# Mutating a minibinder against an Arthrobacter HPt domain-containing protein

The target is an HPt domain-containing protein from Arthrobacter.

Target sequence: MQVLPLVDLAVLSELESQLNDPLPAKAFAGDYVAGFPERQLRLRDSVGGRDLPAALDAALSLRNASTMVGAARLAGLATDVLAAVGAADLETLRRLLPLVERCGLETVEDLRSGYLADAVIRLPQDRGGVSR

Starting minibinder sequence: MDEIEKIVEELIEKMEKKYGIKLSDKRKEQLKEIFKDFEDLSDESRKDLIYDFLKIYGDMGEKFSKFAKDKFGF

Here is the predicted structure of the unmutated complex.
């Protein structure tokens, strides 16, 4: 069951190739990282409030964004959350929440330190140097 | 095959021809699943997803977004 990577970079590299431009993929991944805390709060609040329709919406939204950025492991966990929502299984939802949170932190850090760091390290707009 | 999946697959083929691009099979499956999710999303989440399509796919994203808005009434 643990065959999914945190981030499947083929997803992002295919997007760069399609557009012959790395900037849209970088921007989307950056927005995904920046927006993840709010997305996780939505899921936590909906599950904690026992609001299954809101939990469904939050989990679908999480899976869609994770799939689009290539966050394969987190997308898999979101699928597990959706199954628990469909079963109205609040105990399973509460157990899944910390797994989603931990995987989400790992995913965001992997994107930040890997895919996004290549653009940040050399300040791509500067083209003229490594430092600064 | 799901009716939405069939329509999305046909739209992808038309866009690949029109824009001279080639999506992987994995990307095509991803798009079909995302479009099926529009049915169950809130209007607010639908709009967020449309924004992501436009950011990622540009003109092709606009075609997918128009299809989604027309199909699901938002």
């Amino acid at each position: 069951m643990q065959v999914l990577p945190l981030v499947d970079l083929a997803v992002l590299s295919e997007l760069e190739s399609q557009l012959n431009d790395p900037l849209p993929a970088k921007a989307f991944a950056g927005d995904y990282v920046a927006g993840f805390p709010e997305r996780q709060l939505r899921l936590r609040d909906s599950v904690g409030g026992r609001d299954l329709p809101a939990a469904l919406d939050a989990a679908l939204s999480l899976r869609n964004a994770s799939t689009m950025v290539g966050a394969a492991r987190l997308a898999g966990l979101a699928t597990d959350v959706l199954a628990a929502v469909g079963a109205a299984d609040l105990e399973t939802l509460r157990r899944l929440l910390p797994l989603v949170e931990r995987c989400g932190l790992e995913t965001v850090e992997d994107l930040r330190s890997g895919y996004l760091a290549d653009a940040v390290i050399r300040l791509p707009q500067d083209r003229g140097g490594v430092s600064r | 095959m799901d009716e939405i999946e069939k329509i999305v697959e046909e739209l992808i083929e038309k866009m690949e021809k029109k824009y001279g691009i080639k999506l992987s099979d994995k990307r095509k499956e991803q798009l079909k699943e995302i479009f099926k999710d529009f049915e169950d999303l809130s209007d607010e989440s639908r709009k967020d997803l449309i924004y992501d399509f436009l950011k990622i796919y540009g003109d092709m994203g606009e075609k997918f977004s128009k299809f989604a808005k027309d199909k699901f009434g938002f």

All structures here are models, and the effects on binding are computed estimates that no experiment has tested.

## S42H

What happens when S42, in the binder's loop between helices 2 and 3, becomes histidine? Predicted affinity is lower, so the starting design stays.

Serine hydrogen-bonds to the target's D57 through both its backbone and its side chain. Histidine keeps the backbone bond, but its ring only rests against D57. A small hydroxyl probably fits this carboxylate better. Elsewhere, binder I56 loses contact with target M68.

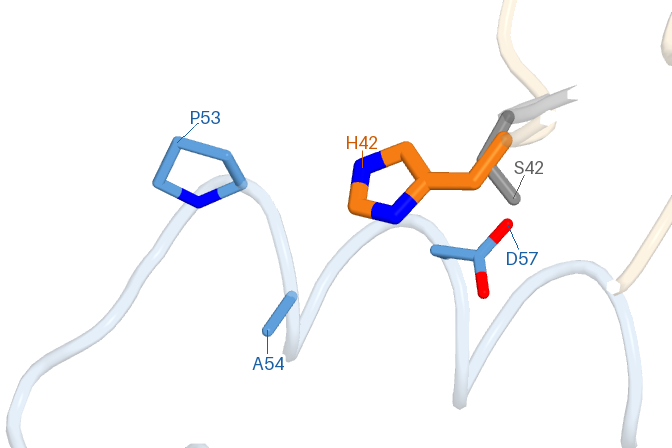
The S42H mutation beside target P53, A54 and D57, with the old side chain in gray, the new one in orange and the target's residues in blue. These views use one predicted model apiece and draw its polar contacts as dashes; only those that persist from model to model count as bonds in the text.

## L41K and I56D

How does the binder respond to lysine at loop position 41 and aspartate at position 56 in helix 3? Predicted affinity is much lower, and the pair is dropped.

Originally, L41 lies against the target's L60, while I56 nestles among target L15, F28 and M68. The variant cannot be placed reliably on the target, so its contacts are unknown. Charged groups are costly to bury against nonpolar surfaces, and either mutation could be responsible.

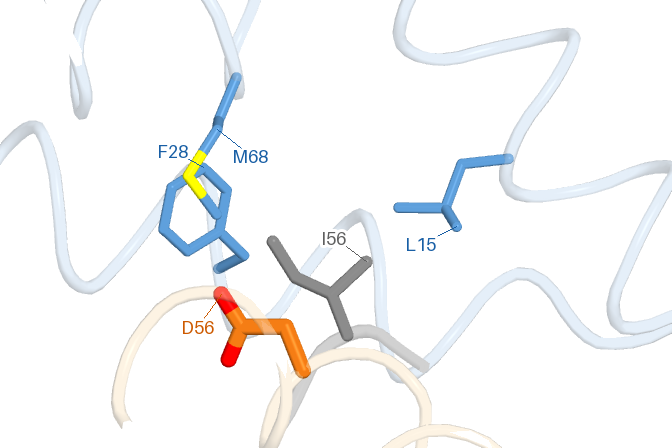
I56D near target L15, F28 and M68, with the variant laid onto the earlier design's pose.

## K55N

What does asparagine do in place of K55 in the binder's helix 3? This step gives a lower predicted affinity and is not kept.

Lysine stretches along the target's A27 and F28 and forms a salt bridge with D31. Asparagine gives up these contacts and merely grazes target P24, and binder I56 again loses target M68. The short, polar amide may be a poor cover for the nonpolar surface of A27 and F28.

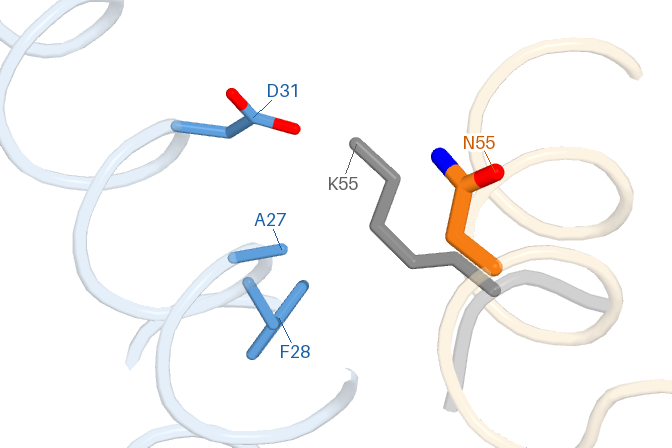
K55N with target A27, F28 and D31.

## D37E and L49M

Suppose the binder takes glutamate at position 37 in helix 2 and methionine at position 49 in helix 3: what follows? Predicted affinity ends up far lower, and neither mutation is adopted.

D37 sits against the target's L60 and forms a salt bridge with R63, whereas L49 only brushes target N64 and M68. The variant has no dependable binding position. Glutamate preserves the charge but carries it farther out, which might upset the fit with R63, though this step cannot separate the two mutations.

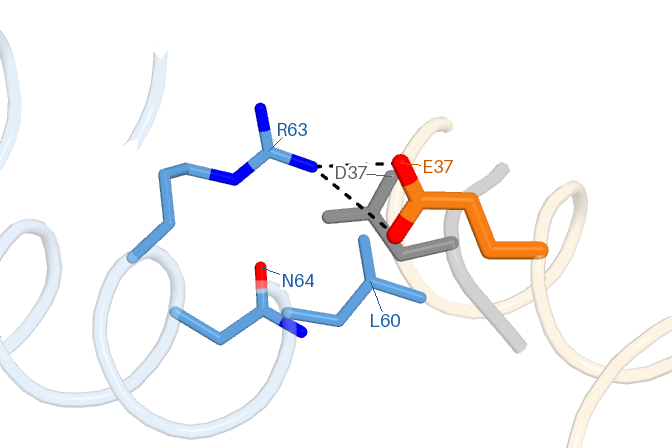
D37E with target L60, R63 and N64.

## S45K and F53D

What comes of putting lysine at 45 and aspartate at 53, both in the binder's helix 3? The result is a much lower predicted affinity, so the starting design remains.

S45 hydrogen-bonds to the target's R42 and D57, and F53 makes slight contact with target M68. How the variant would bind is unresolved. Lysine may be too long for the serine's site and brings positive charge toward R42. Replacing an aromatic ring with an acid could also disturb the binder's own packing.

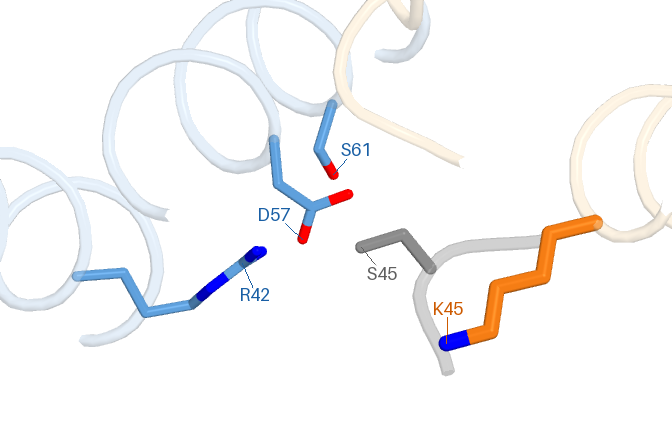
S45K near target R42, D57 and S61, with the variant superimposed on the earlier design's pose.

## L41H and I56M

How do histidine at binder position 41 and methionine at 56 compare with the originals? Predicted affinity is far lower, and both are discarded.

Again the mutations replace the residues facing target L60 and the L15, F28 and M68 patch, and again no trustworthy arrangement emerges. Histidine is more polar than leucine, and methionine is more flexible than isoleucine and lacks its branch. Shape may matter alongside hydrophobicity, but neither mutation is tested alone.

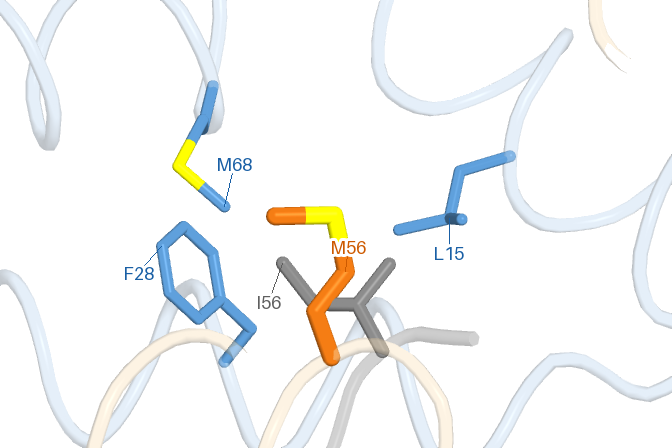
I56M with target L15, F28 and M68.

## I34A

What is the effect of alanine in place of I34 in the binder's helix 2? Much lower predicted affinity follows, and isoleucine stays.

I34 presses against the target's N64 and M68. With alanine, the model no longer settles on a way for the proteins to meet. Because the mutation comes alone, the loss can be tied to this position. A methyl group probably leaves empty the space that isoleucine fills.

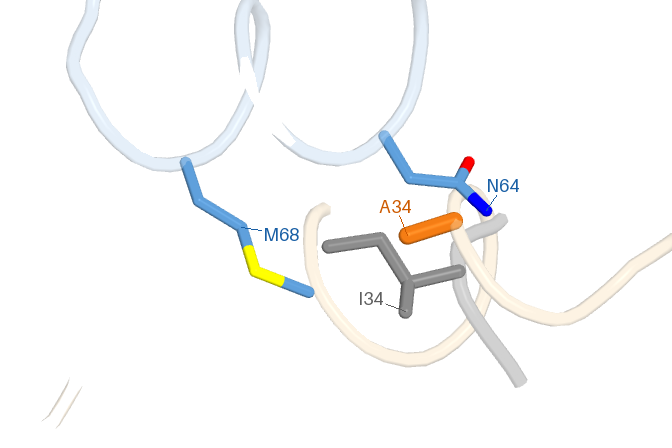
I34A with target N64 and M68.

## L23H and S24K

What if the loop before the binder's helix 2 carries histidine at 23 and lysine at 24? Predicted affinity comes out far lower, so the loop is left as it was.

L23 leans on the target's Q18, and S24 hydrogen-bonds to target E14. Lysine could in principle pair with E14, but the variant's placement is too uncertain to show this. Losing the leucine's nonpolar surface or the serine's short-range bond could account for the result.

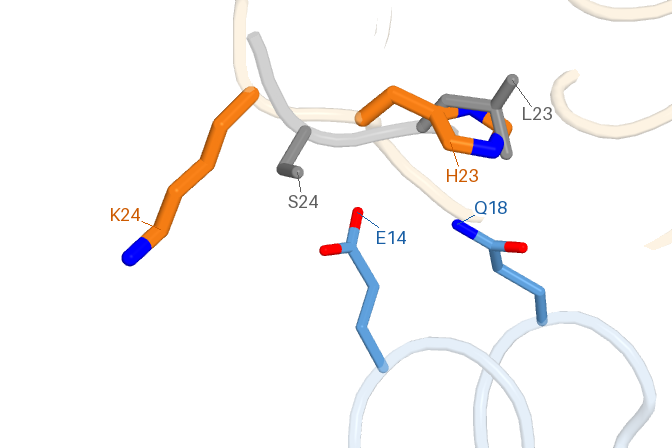
L23H and S24K with target E14 and Q18.

## R27Y and D40R

Where do tyrosine at 27 and arginine at 40, both in the binder's helix 2, take the design? They take it to a much lower predicted affinity and are set aside.

R27 hydrogen-bonds to the backbone of target V11, while D40 is only at the fringe of target L60. The variant yields no credible complex. A rigid tyrosine may be unable to reproduce arginine's reach, although the charge reversal at 40 could contribute too.

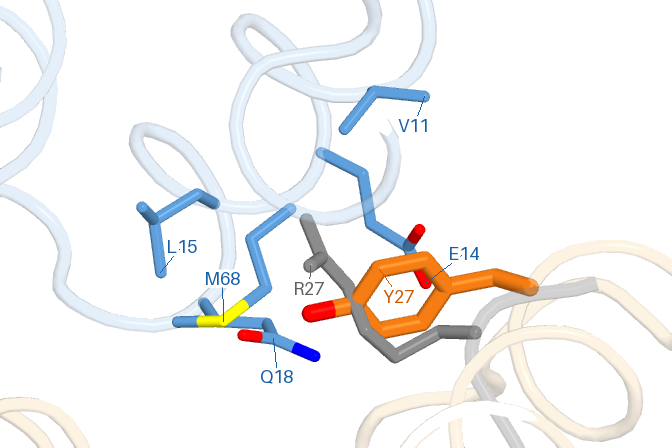
R27Y near target V11, E14, L15, Q18 and M68, with the variant overlaid on the earlier design's pose.

## L49M and K55E

How does the binder's helix 3 fare with methionine at 49 and glutamate at 55? Predicted affinity is higher, and this becomes the best design so far, carrying both mutations forward.

Where leucine only brushes target N64 and M68, methionine settles against N64. Binder D37 also gains a hydrogen bond to N64. Glutamate keeps lysine's contact with target A27 and F28, but replaces the salt bridge with a like charge near D31.

A better fit around N64 may outweigh that repulsion, though neither mutation can claim the gain alone. Binder I56 loses target M68 here as well, so that loss need not mean lower predicted affinity. The step also suggests that D37E was the trouble in the earlier pairing with L49M.

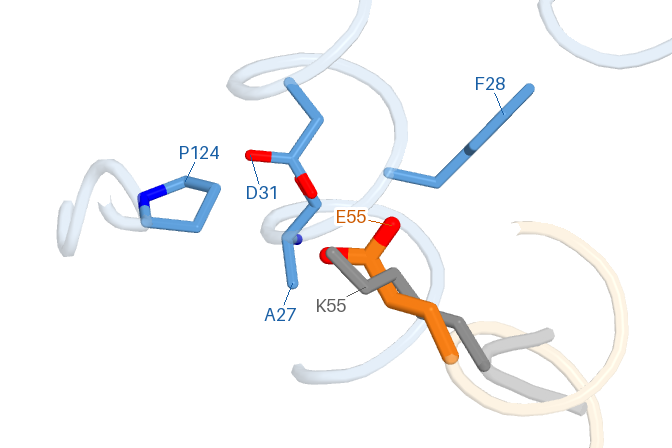
K55E with target A27, F28, D31 and P124.

## D48Q and E55R

What happens with glutamine at 48 and arginine at 55 in the binder's helix 3? Against the best design so far, predicted affinity is much lower, and the pair is rejected.

D48 has no stable contact with the target, and glutamine just reaches target R39. Arginine restores a salt bridge to target D31 but loses glutamate's contact with A27 and F28. That surface may matter more than the charge pairing, although D48Q could share the blame.

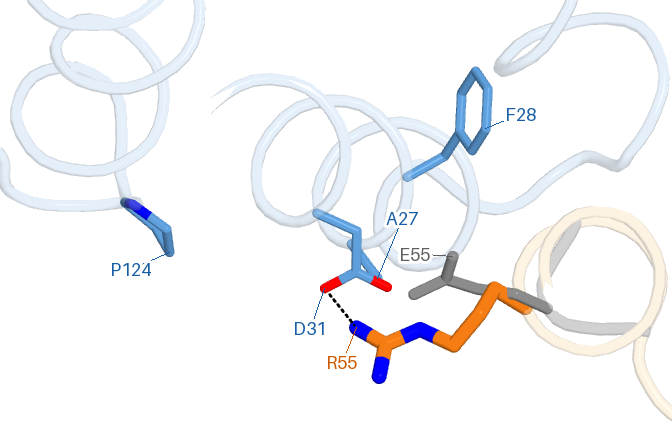
E55R with target A27, F28, D31 and P124.

## S45N

What does exchanging the binder's S45 for asparagine do? Predicted affinity is far lower, so serine is retained.

In the best design so far, S45 hydrogen-bonds to the target's R42, D57 and S61. Asparagine keeps the bonds to R42 and D57 but loses the one to S61. This polar site appears to suit a compact hydroxyl better than a larger amide.

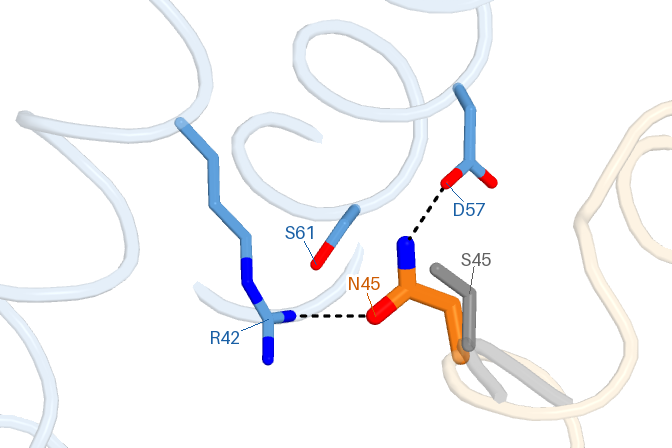
S45N with target R42, D57 and S61.

## D40Q and S45N

And if S45N is accompanied by glutamine at binder position 40? Predicted affinity is lower than for the best design so far, and neither is carried forward.

N45 again bonds to target R42 and D57 without S61, and now also rests against D57. Glutamine makes fuller contact with target L60, where aspartate only skims L56 and L60. The setback is smaller than with S45N alone, so the added contact may partly compensate.

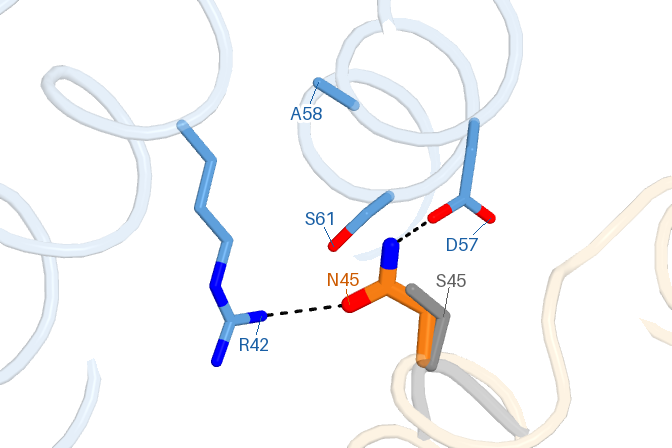
S45N with target R42, D57, A58 and S61.

## D40N and Y51F

What do asparagine at 40 in the binder's helix 2 and phenylalanine at 51 in helix 3 bring? They bring a lower predicted affinity, leaving the best design so far in place.

N40 skims target L56 and L60 just as aspartate does. Y51 lies against R127, near the end of the target's chain, whereas phenylalanine only grazes target D31. Binder S24 also loses its hydrogen bond to target E14. These lost contacts could explain the result, but the mutations' separate effects are unknown.

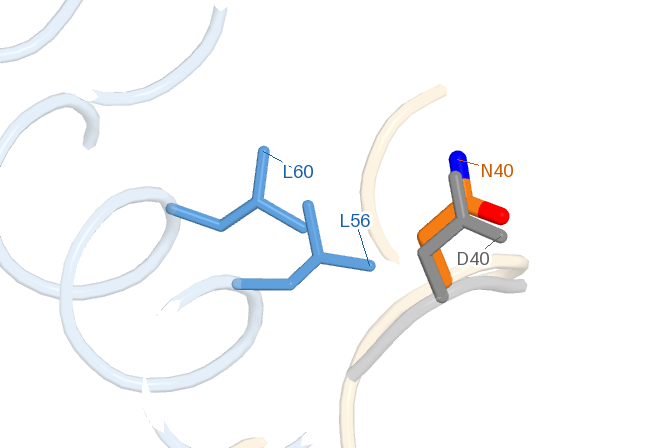
D40N with target L56 and L60.

## L41M and I56D

How does methionine at binder position 41 work alongside aspartate at 56? Predicted affinity is far lower, and the originals stay.

L41 contacts target L60, and I56 contacts target L15 and F28, while the variant has no reliable position. Since methionine keeps position 41 nonpolar, suspicion falls on the charge at 56. Still, every step that alters one of these positions also alters the other.

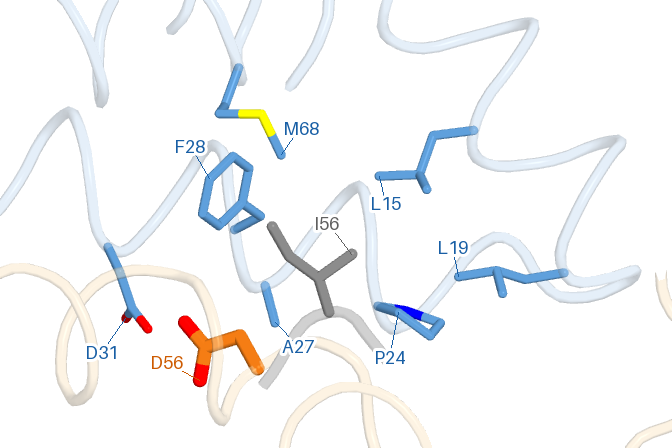
I56D with target L15, L19, P24, A27, F28, D31 and M68.

## E55T

What changes when the binder's E55 becomes threonine? The predicted affinity is higher, and T55 joins M49 in the best design so far.

Threonine keeps the contact with target A27 and F28 and removes the negative charge beside D31. Its methyl group probably suits that nonpolar surface. This reading fits the other residues tried here: lysine and glutamate maintain the contact, while asparagine and arginine lose it in variants with lower predicted affinity.

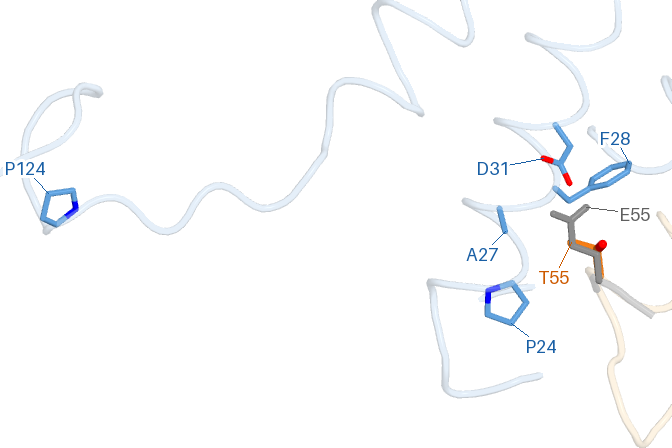
E55T with target P24, A27, F28, D31 and P124.

## Q30T and L31I

What is the effect of threonine at 30 and isoleucine at 31 in the binder's helix 2? Predicted affinity is higher, and both mutations are kept.

Q30 lies against the target's T67, which threonine contacts only lightly. Neither leucine nor isoleucine at 31 has a lasting contact with the target. These contacts do not explain the gain, and neither mutation is tested alone.

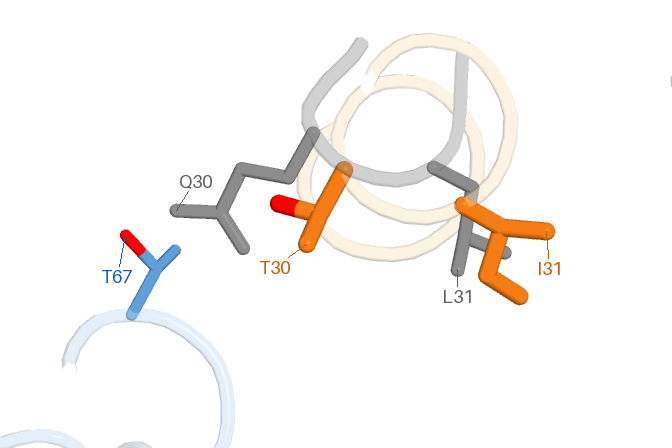
Q30T and L31I with target T67.

## The resulting design

The best design overall carries Q30T, L31I, L49M and K55T. Its predicted affinity is much higher than that of the starting design, and its interface is modeled with confidence.

Final sequence: MDEIEKIVEELIEKMEKKYGIKLSDKRKETIKEIFKDFEDLSDESRKDMIYDFLTIYGDMGEKFSKFAKDKFGF

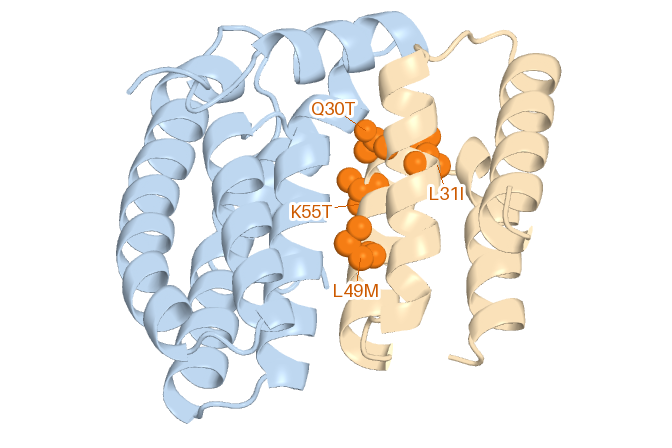
The whole final complex, with the target in pale blue, the binder in pale orange and the side chains that differ from the start as orange spheres.

## What the predictions favor against this target

The predictions favor nonpolar cover for the target's exposed hydrophobic side chains. Binder I34 meets target N64 and M68, L41 meets L60, and I56 meets L15 and F28. Binder M49 adds contact with target N64, D52 with F28, and Y57 with L19. At binder position 55, a small, neutral threonine against target A27 and F28 is favored, and a salt bridge to D31 appears dispensable.

The polar sites seem to need precise side-chain lengths. Serines at binder positions 42 and 45 bond to target D57, with S45 also reaching R42 and S61. Binder D37 pairs with target R63 and bonds to N64. At the other end, binder R27 bonds to the backbone of target V11 and to Q18 and lies along L15, while binder L23 rests against Q18.

The clearest things to avoid, because each lowers predicted affinity on its own, are alanine at binder position 34, histidine at 42, and asparagine at 45 or 55. Paired mutations also argue, less directly, against charges at 41 or 56, a longer acid at 37, and giving up L23, S24 or R27.